# Side-chain edits in a minibinder against FliT

The target is the flagellar protein FliT from Balneolaceae, and the sequence used here may be a single domain of it.

Target sequence: MNPLHNIIIQLNDSSQIILNEIDCPEPSIEAIRTKLNQREDLVKKMGIITESNPKESMSEEDRISLKFLFNTFIELNDNIQNKLQNVLDNHKEILGTAVKQRKVEKSYRVLKNPDISYF

Starting binder, 70 residues in four helices: SNKSDKEILEDIIDDMKEAKKIVKDALDSGVSEKDFLKDADKMSGIQKFFAIAIALGFGEEIVEKALSLQ

The site is an almost entirely helical surface with two hydrophobic patches. Target I29, L36, L84 and L88 face binder helix 1, while target M46, F70, F73 and I74 face binder helices 3 and 4. Polar and charged target residues, including R39, E40, K67, N77 and Q81, lie between and around the patches.

All structures and outcomes here are computed rather than measured, so real binding may differ. Each variant is built on the best design so far, the incumbent, and compared with it. Edited positions always belong to the binder.

## D5->L/F50->E

D5->L/F50->E comes out far behind the starting design in the prediction. Originally, D5 in helix 1 rests against target I29 and F50 in helix 3 against target I74. The variant cannot be placed reliably on the target, so its contacts are unknown. Putting a carboxylate where an aromatic ring covered a hydrophobic residue is a plausible cause, but D5->L may share the blame. Neither edit is kept.

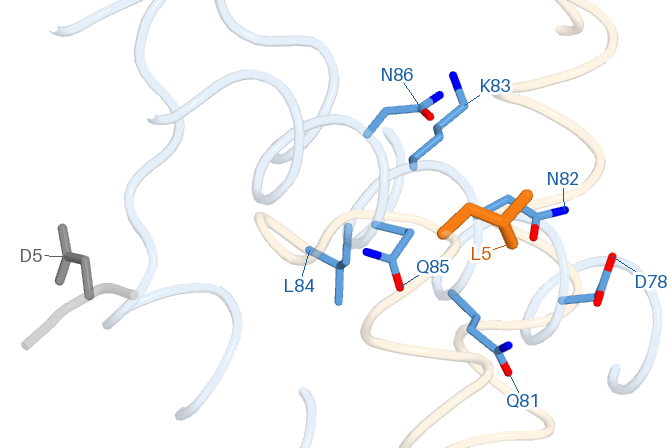
D5->L, with the variant laid onto the earlier pose, showing the old side chain in gray, the new one in orange and target residues including Q81, L84 and Q85 in blue. Only one of the repeated predictions is pictured each time, with dashes for its possible hydrogen bonds; the description keeps to bonds found in a majority of the models.

## E18->S/I46->N

E18->S/I46->N is predicted to strengthen binding and becomes the incumbent. Position 18 in helix 1 has no lasting contact with the target in either form. In helix 3, I46 lay against target F73, whereas N46 hydrogen-bonds to target N77. An amide can both donate and accept hydrogen bonds, which may suit this polar border of the patch, although the two edits are not tested apart.

Helix 1 also gains contacts: binder K17 meets target Q81, and binder K20 hydrogen-bonds to it. Less favorably, binder D15 now sits near the like charge of target E40.

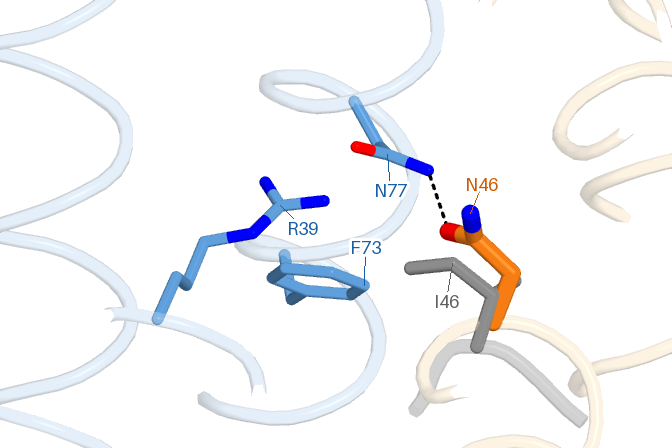
I46->N with target R39, F73 and N77.

## S4->K/E7->K

With S4->K/E7->K, predicted binding is essentially unchanged. S4, in the loop before helix 1, had no regular partner. K4 forms a salt bridge with target E30 but also approaches the positive target R33, so attraction and repulsion may cancel. Position 7 stays off the interface, and the incumbent stands.

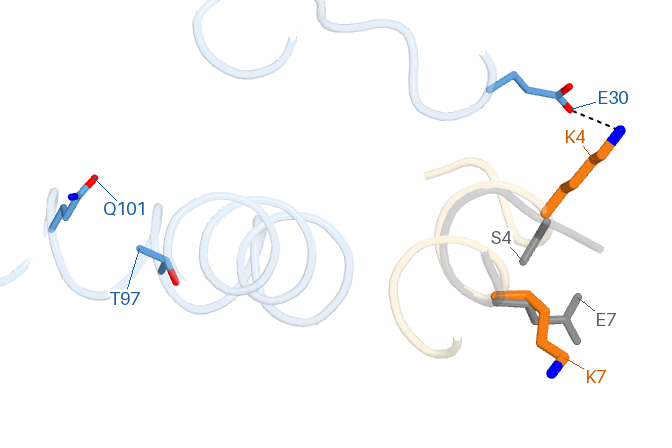
S4->K/E7->K with target E30, T97 and Q101.

## E61->D

E61->D finishes about level in the prediction and is not adopted. Both glutamate and aspartate at this helix 4 position lie against target K67 and form a salt bridge with it. The long, flexible lysine can probably accommodate an acid that is one carbon shorter.

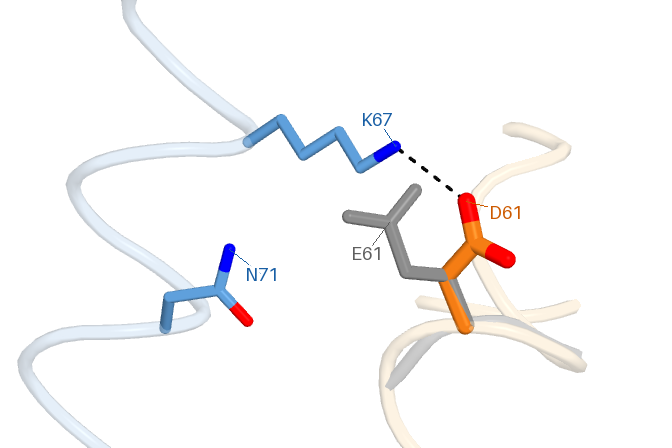
E61->D with target K67 and N71.

## K17->Q/K65->L

By the model, K17->Q/K65->L is about as likely to bind as the incumbent, which stays. K17 in helix 1 contacted target Q81 and hydrogen-bonded to target Q85, while Q17 only grazes them. In helix 4, L65 retains the lysine's contacts with target N71 and I74 but loses target E75, salt bridge included. These polar links may be worth little, perhaps because water competes for them.

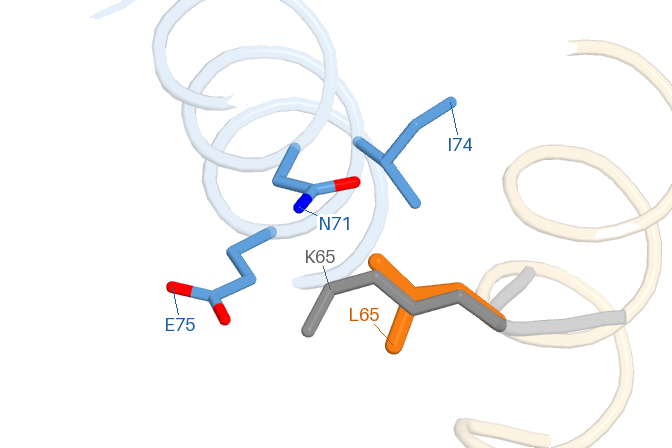
K65->L with target N71, I74 and E75.

## S4->R/D5->Y

S4->R/D5->Y reduces predicted binding and is dropped. Y5 keeps the aspartate's contact with target I29 and reaches on to target V87 and H91. However, R4 brings a positive charge near target R33, where serine made no contact, and binder I12 loses touch with that same arginine. Unlike K4 earlier, R4 has no compensating salt bridge. Either this repulsion or the loss of an aspartate, often favorable at the start of a helix, could outweigh the tyrosine's wider reach.

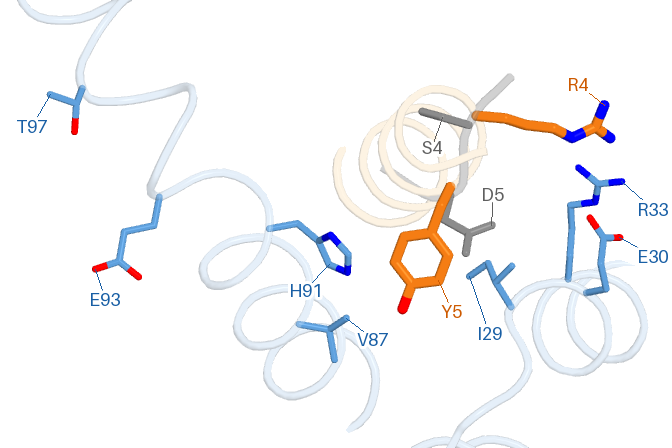
S4->R/D5->Y with target residues including I29, R33, V87 and H91.

## M16->F/I22->S

M16->F/I22->S makes little difference to predicted binding. M16 in helix 1 sits against target I80 and Q81, and the larger F16 adds target L36 and N77. Binder N46 gains a hydrogen bond to target R39, while binder K17 loses its contact with target Q81. Position 22 does not engage the target before or after. The ring appears to fit without net benefit, and neither edit is carried forward.

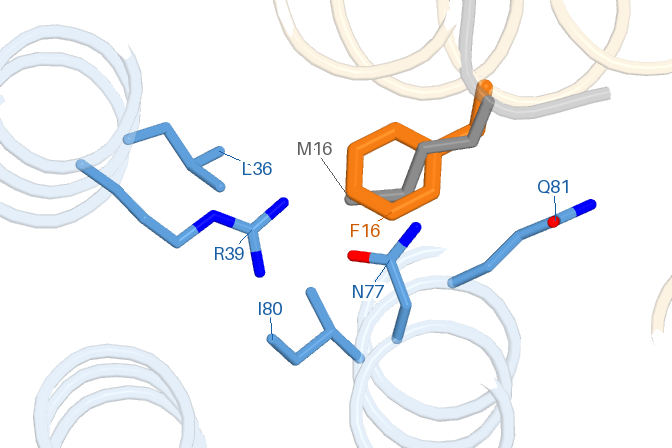
M16->F with target L36, R39, N77, I80 and Q81.

## K6->A

K6->A leaves predicted binding about where it was. K6 in helix 1 only brushes target L88, and A6 is similarly light on target L88 and H91. Binder E10 picks up a salt bridge with target K92, but the incumbent holds. The lysine side chain at position 6 seems dispensable.

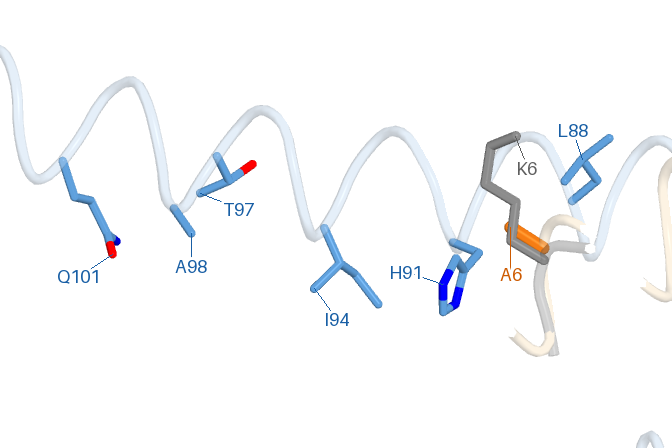
K6->A with target residues including L88 and H91.

## K6->I

K6->I also roughly ties with the incumbent in the prediction. Where lysine skimmed target L88, the branched isoleucine settles against target L88, H91 and K92, and the bridge from binder E10 to target K92 appears again. Lysine, alanine and isoleucine fare alike, suggesting that extra packing at this edge matters little. K6 is retained.

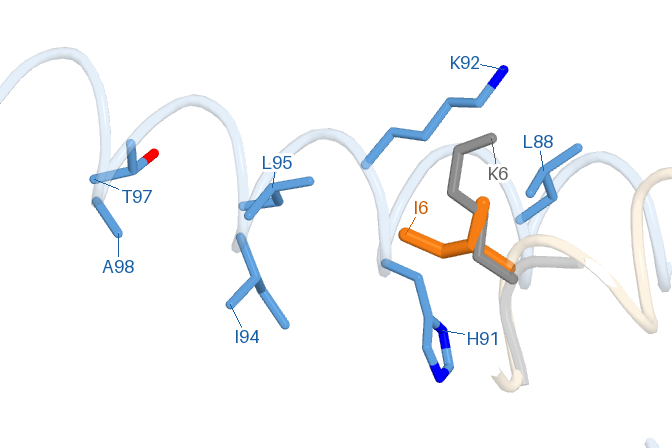
K6->I with target residues including L88, H91 and K92.

## E7->F/F50->W

E7->F/F50->W is less likely to bind, by the model, and is set aside. F7, like the glutamate, finds no consistent target partner. W50 still meets target I74, but binder I62 loses target N71 and binder K65 loses target I74. In helix 1, binder K17 parts from target Q81, while binder K20 gains a salt bridge with target D78. The bulkier indole may push helix 4 out of position, though a cost from F7 cannot be excluded.

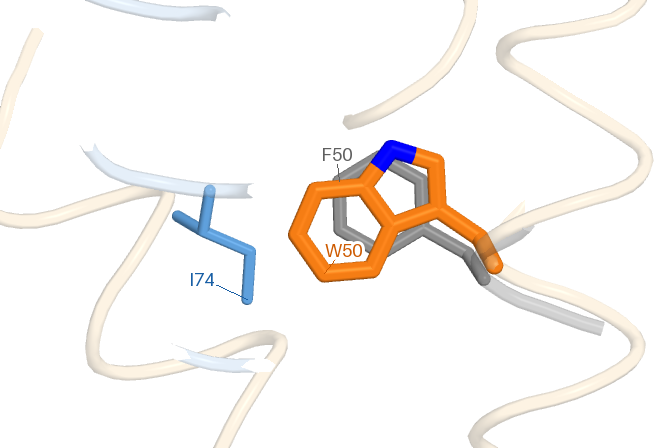
F50->W with target I74.

## E10->T

Predicted binding holds steady with E10->T. E10 in helix 1 lies along target L88, which the shorter threonine hardly reaches. Binder L9 and I13 also cover that leucine, which may be why the loss is tolerated. The incumbent keeps E10.

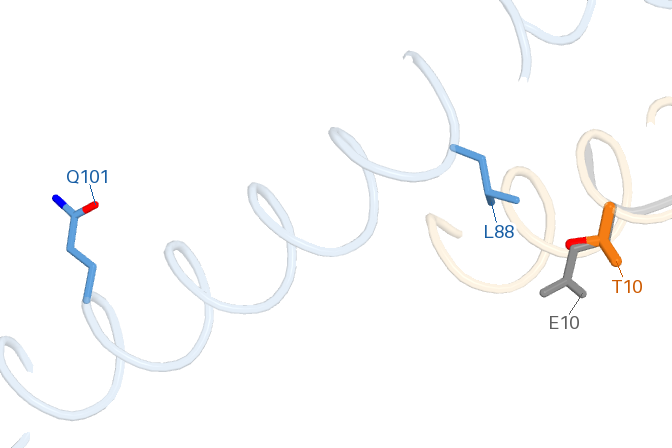
E10->T with target L88 and Q101.

## E7->L/N46->T

E7->L/N46->T is predicted to weaken binding and is not kept. The hydrogen bond from N46 to target N77 disappears, leaving T46 in only marginal contact with target R39 and N77. Position 7 remains off the target. New contacts from binder N2 to target H91 and binder M16 to target L36 do not make up the difference.

Threonine's hydroxyl may sit too near the backbone to replace the amide, which agrees with the earlier result for I46->N. Still, both variants with a hydrophobic residue at position 7 fall behind, so L7 may contribute.

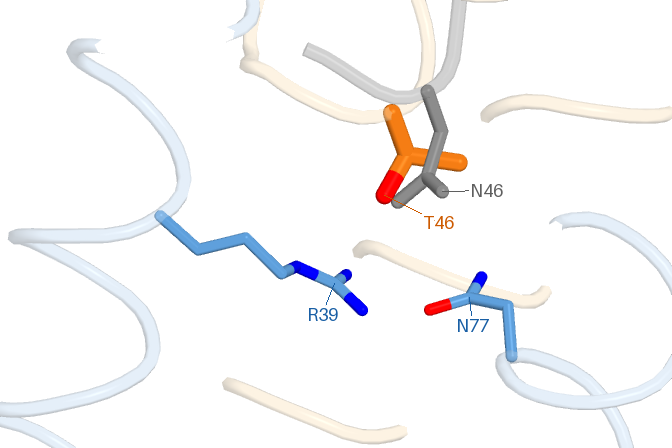
N46->T with target R39 and N77.

## K6->I/M16->F

Together, K6->I/M16->F come out neither ahead nor behind in the prediction. I6 again meets target L88, H91 and K92, and F16 again extends to target L36 and N77. Binder E10 bridges to target K92 and binder N46 bonds to target R39, but binder L9 loses target L84 and binder K17 loses target Q81. Helix 1 seems to trade some contacts for others, and the incumbent remains.

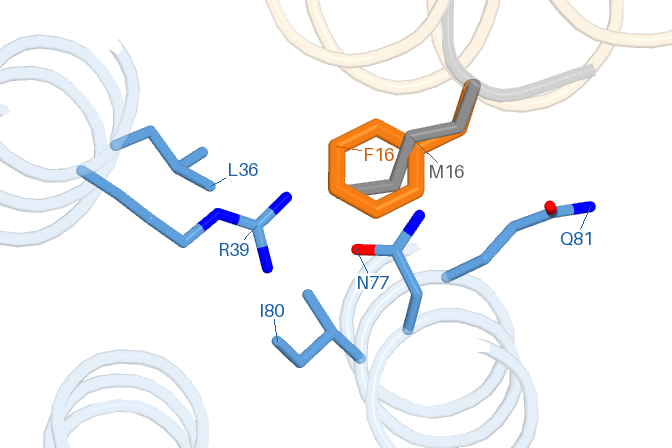
M16->F with target L36, R39, N77, I80 and Q81.

## F36->A

F36->A improves predicted binding and joins S18 and N46 in the new incumbent. Neither phenylalanine nor alanine at this helix 2 position makes a persistent contact with the target, so the contacts do not explain the gain. Because the edit is made alone, the credit is its own. Removing a large ring might let the binder's helices settle differently, but that is conjecture.

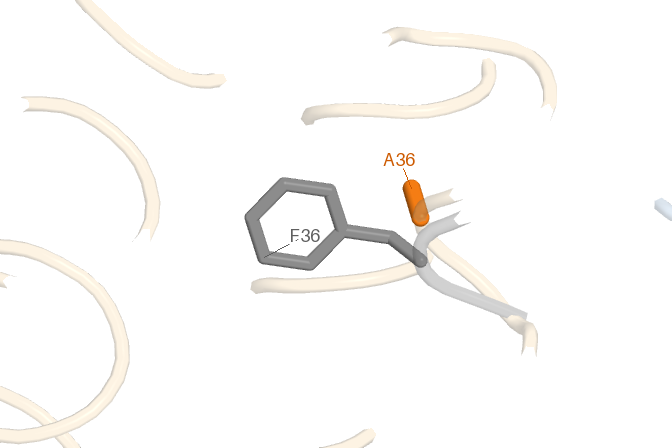
F36->A, with no target residue near enough to be drawn.

## M16->F/K48->L

Against the new incumbent, M16->F/K48->L leaves predicted binding much the same. F16 once more adds target L36 and N77 to the methionine's contacts. In helix 3, K48 touched target V43, and L48 touches both target V43 and K44. Binder D15 also ceases to sit near target E40. These seemingly helpful changes bring no clear advantage, and neither edit is retained.

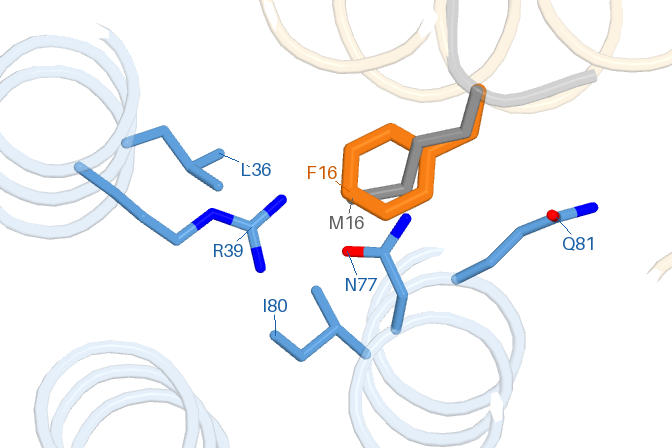
M16->F with target L36, R39, N77, I80 and Q81.

## K48->W/A53->Y

K48->W/A53->Y is far less likely to bind, by the model, and is discarded. W48 adds target K44 to the existing contact with target V43. A53 in helix 3 sat against target F70, whereas Y53 spreads across target F70, N71 and I74 and hydrogen-bonds to that asparagine. The backbone of binder G45 also bonds to target E40.

The losses fall on helix 4: binder I62 leaves target F70 and N71, and binder K65 leaves target I74. These are the very residues the tyrosine now covers, suggesting that it crowds out the neighboring helix. A contribution from W48 remains possible.

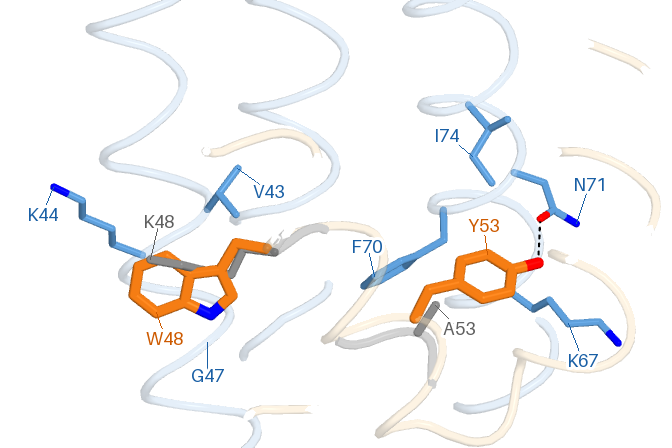
K48->W/A53->Y with target residues including V43, K44, F70, N71 and I74.

## K48->R/E61->D

K48->R/E61->D has no clear effect on predicted binding, so the incumbent stands. R48 keeps the lysine's contact with target V43 and adds target K44, where the extra packing may be offset by like charges meeting. D61 preserves the salt bridge to target K67, as it did alone.

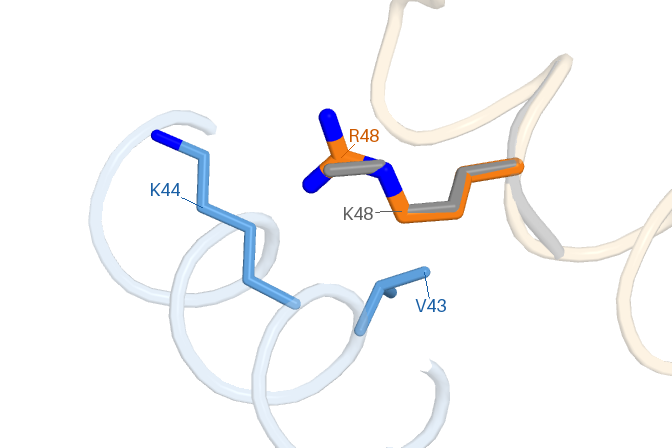
K48->R with target V43 and K44.

## K48->L/S68->K

The prediction puts K48->L/S68->K roughly even with the incumbent. L48 again reaches target K44 as well as V43, while position 68 in helix 4 has no stable target partner as serine or lysine. Binder K6 gains contact with target H91, and binder D15 is no longer close to target E40. Position 48 appears to accept leucine about as readily as a basic residue. Neither edit is adopted.

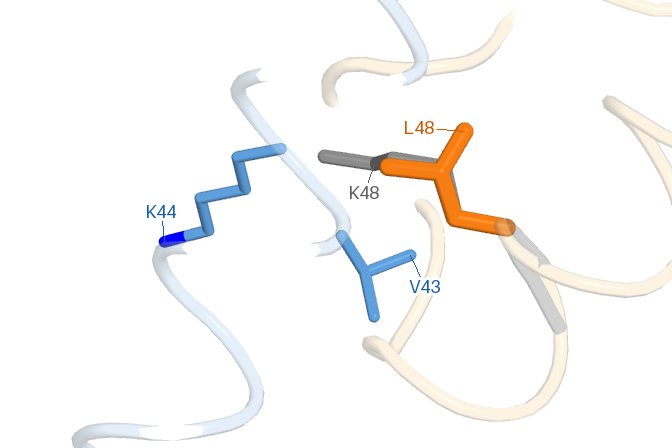
K48->L with target V43 and K44.

## E18->S/F36->A/I46->N

The best design overall carries E18->S/F36->A/I46->N. It comes out far ahead of the start in the prediction, and its interface is modelled with confidence.

Final sequence: SNKSDKEILEDIIDDMKSAKKIVKDALDSGVSEKDALKDADKMSGNQKFFAIAIALGFGEEIVEKALSLQ

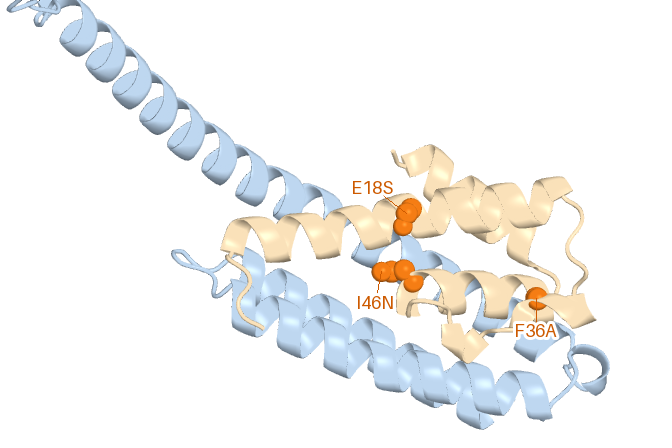
The whole final complex, with the target in pale blue, the binder in pale orange and the side chains changed by E18->S/F36->A/I46->N as orange spheres.

## What this target wants from a binder

The predictions favor hydrophobic coverage of both patches, with polar partners between them. Binder I8, L9, I12 and I13 cover the patch around target I29, L36, L84 and L88. Binder F49, F50, I52, A53, L56, F58, I62, A66 and L69 surround target F70 and I74. Most of these positions are unedited, so their importance is inferred from contacts.

The favored design has asparagine at binder position 46 to hydrogen-bond with target N77, phenylalanine at 50, a small residue at 53 and, away from the interface, alanine at 36. Either acid at binder position 61 pairs with target K67. Binder positions 6, 10, 16, 17 and 65 tolerate the alternatives tried, and 48 accepts leucine or arginine.

The predictions argue most strongly against the variants that put a charge at binder position 50 or bulk at 53. They also disfavor those with tryptophan at 48 or 50, threonine at 46, arginine at 4, or large hydrophobic residues at 5 or 7, although each warning rests on paired edits. Overall, they favor preserving the close fit of helices 3 and 4 around target F70 and I74 over adding contacts with larger side chains.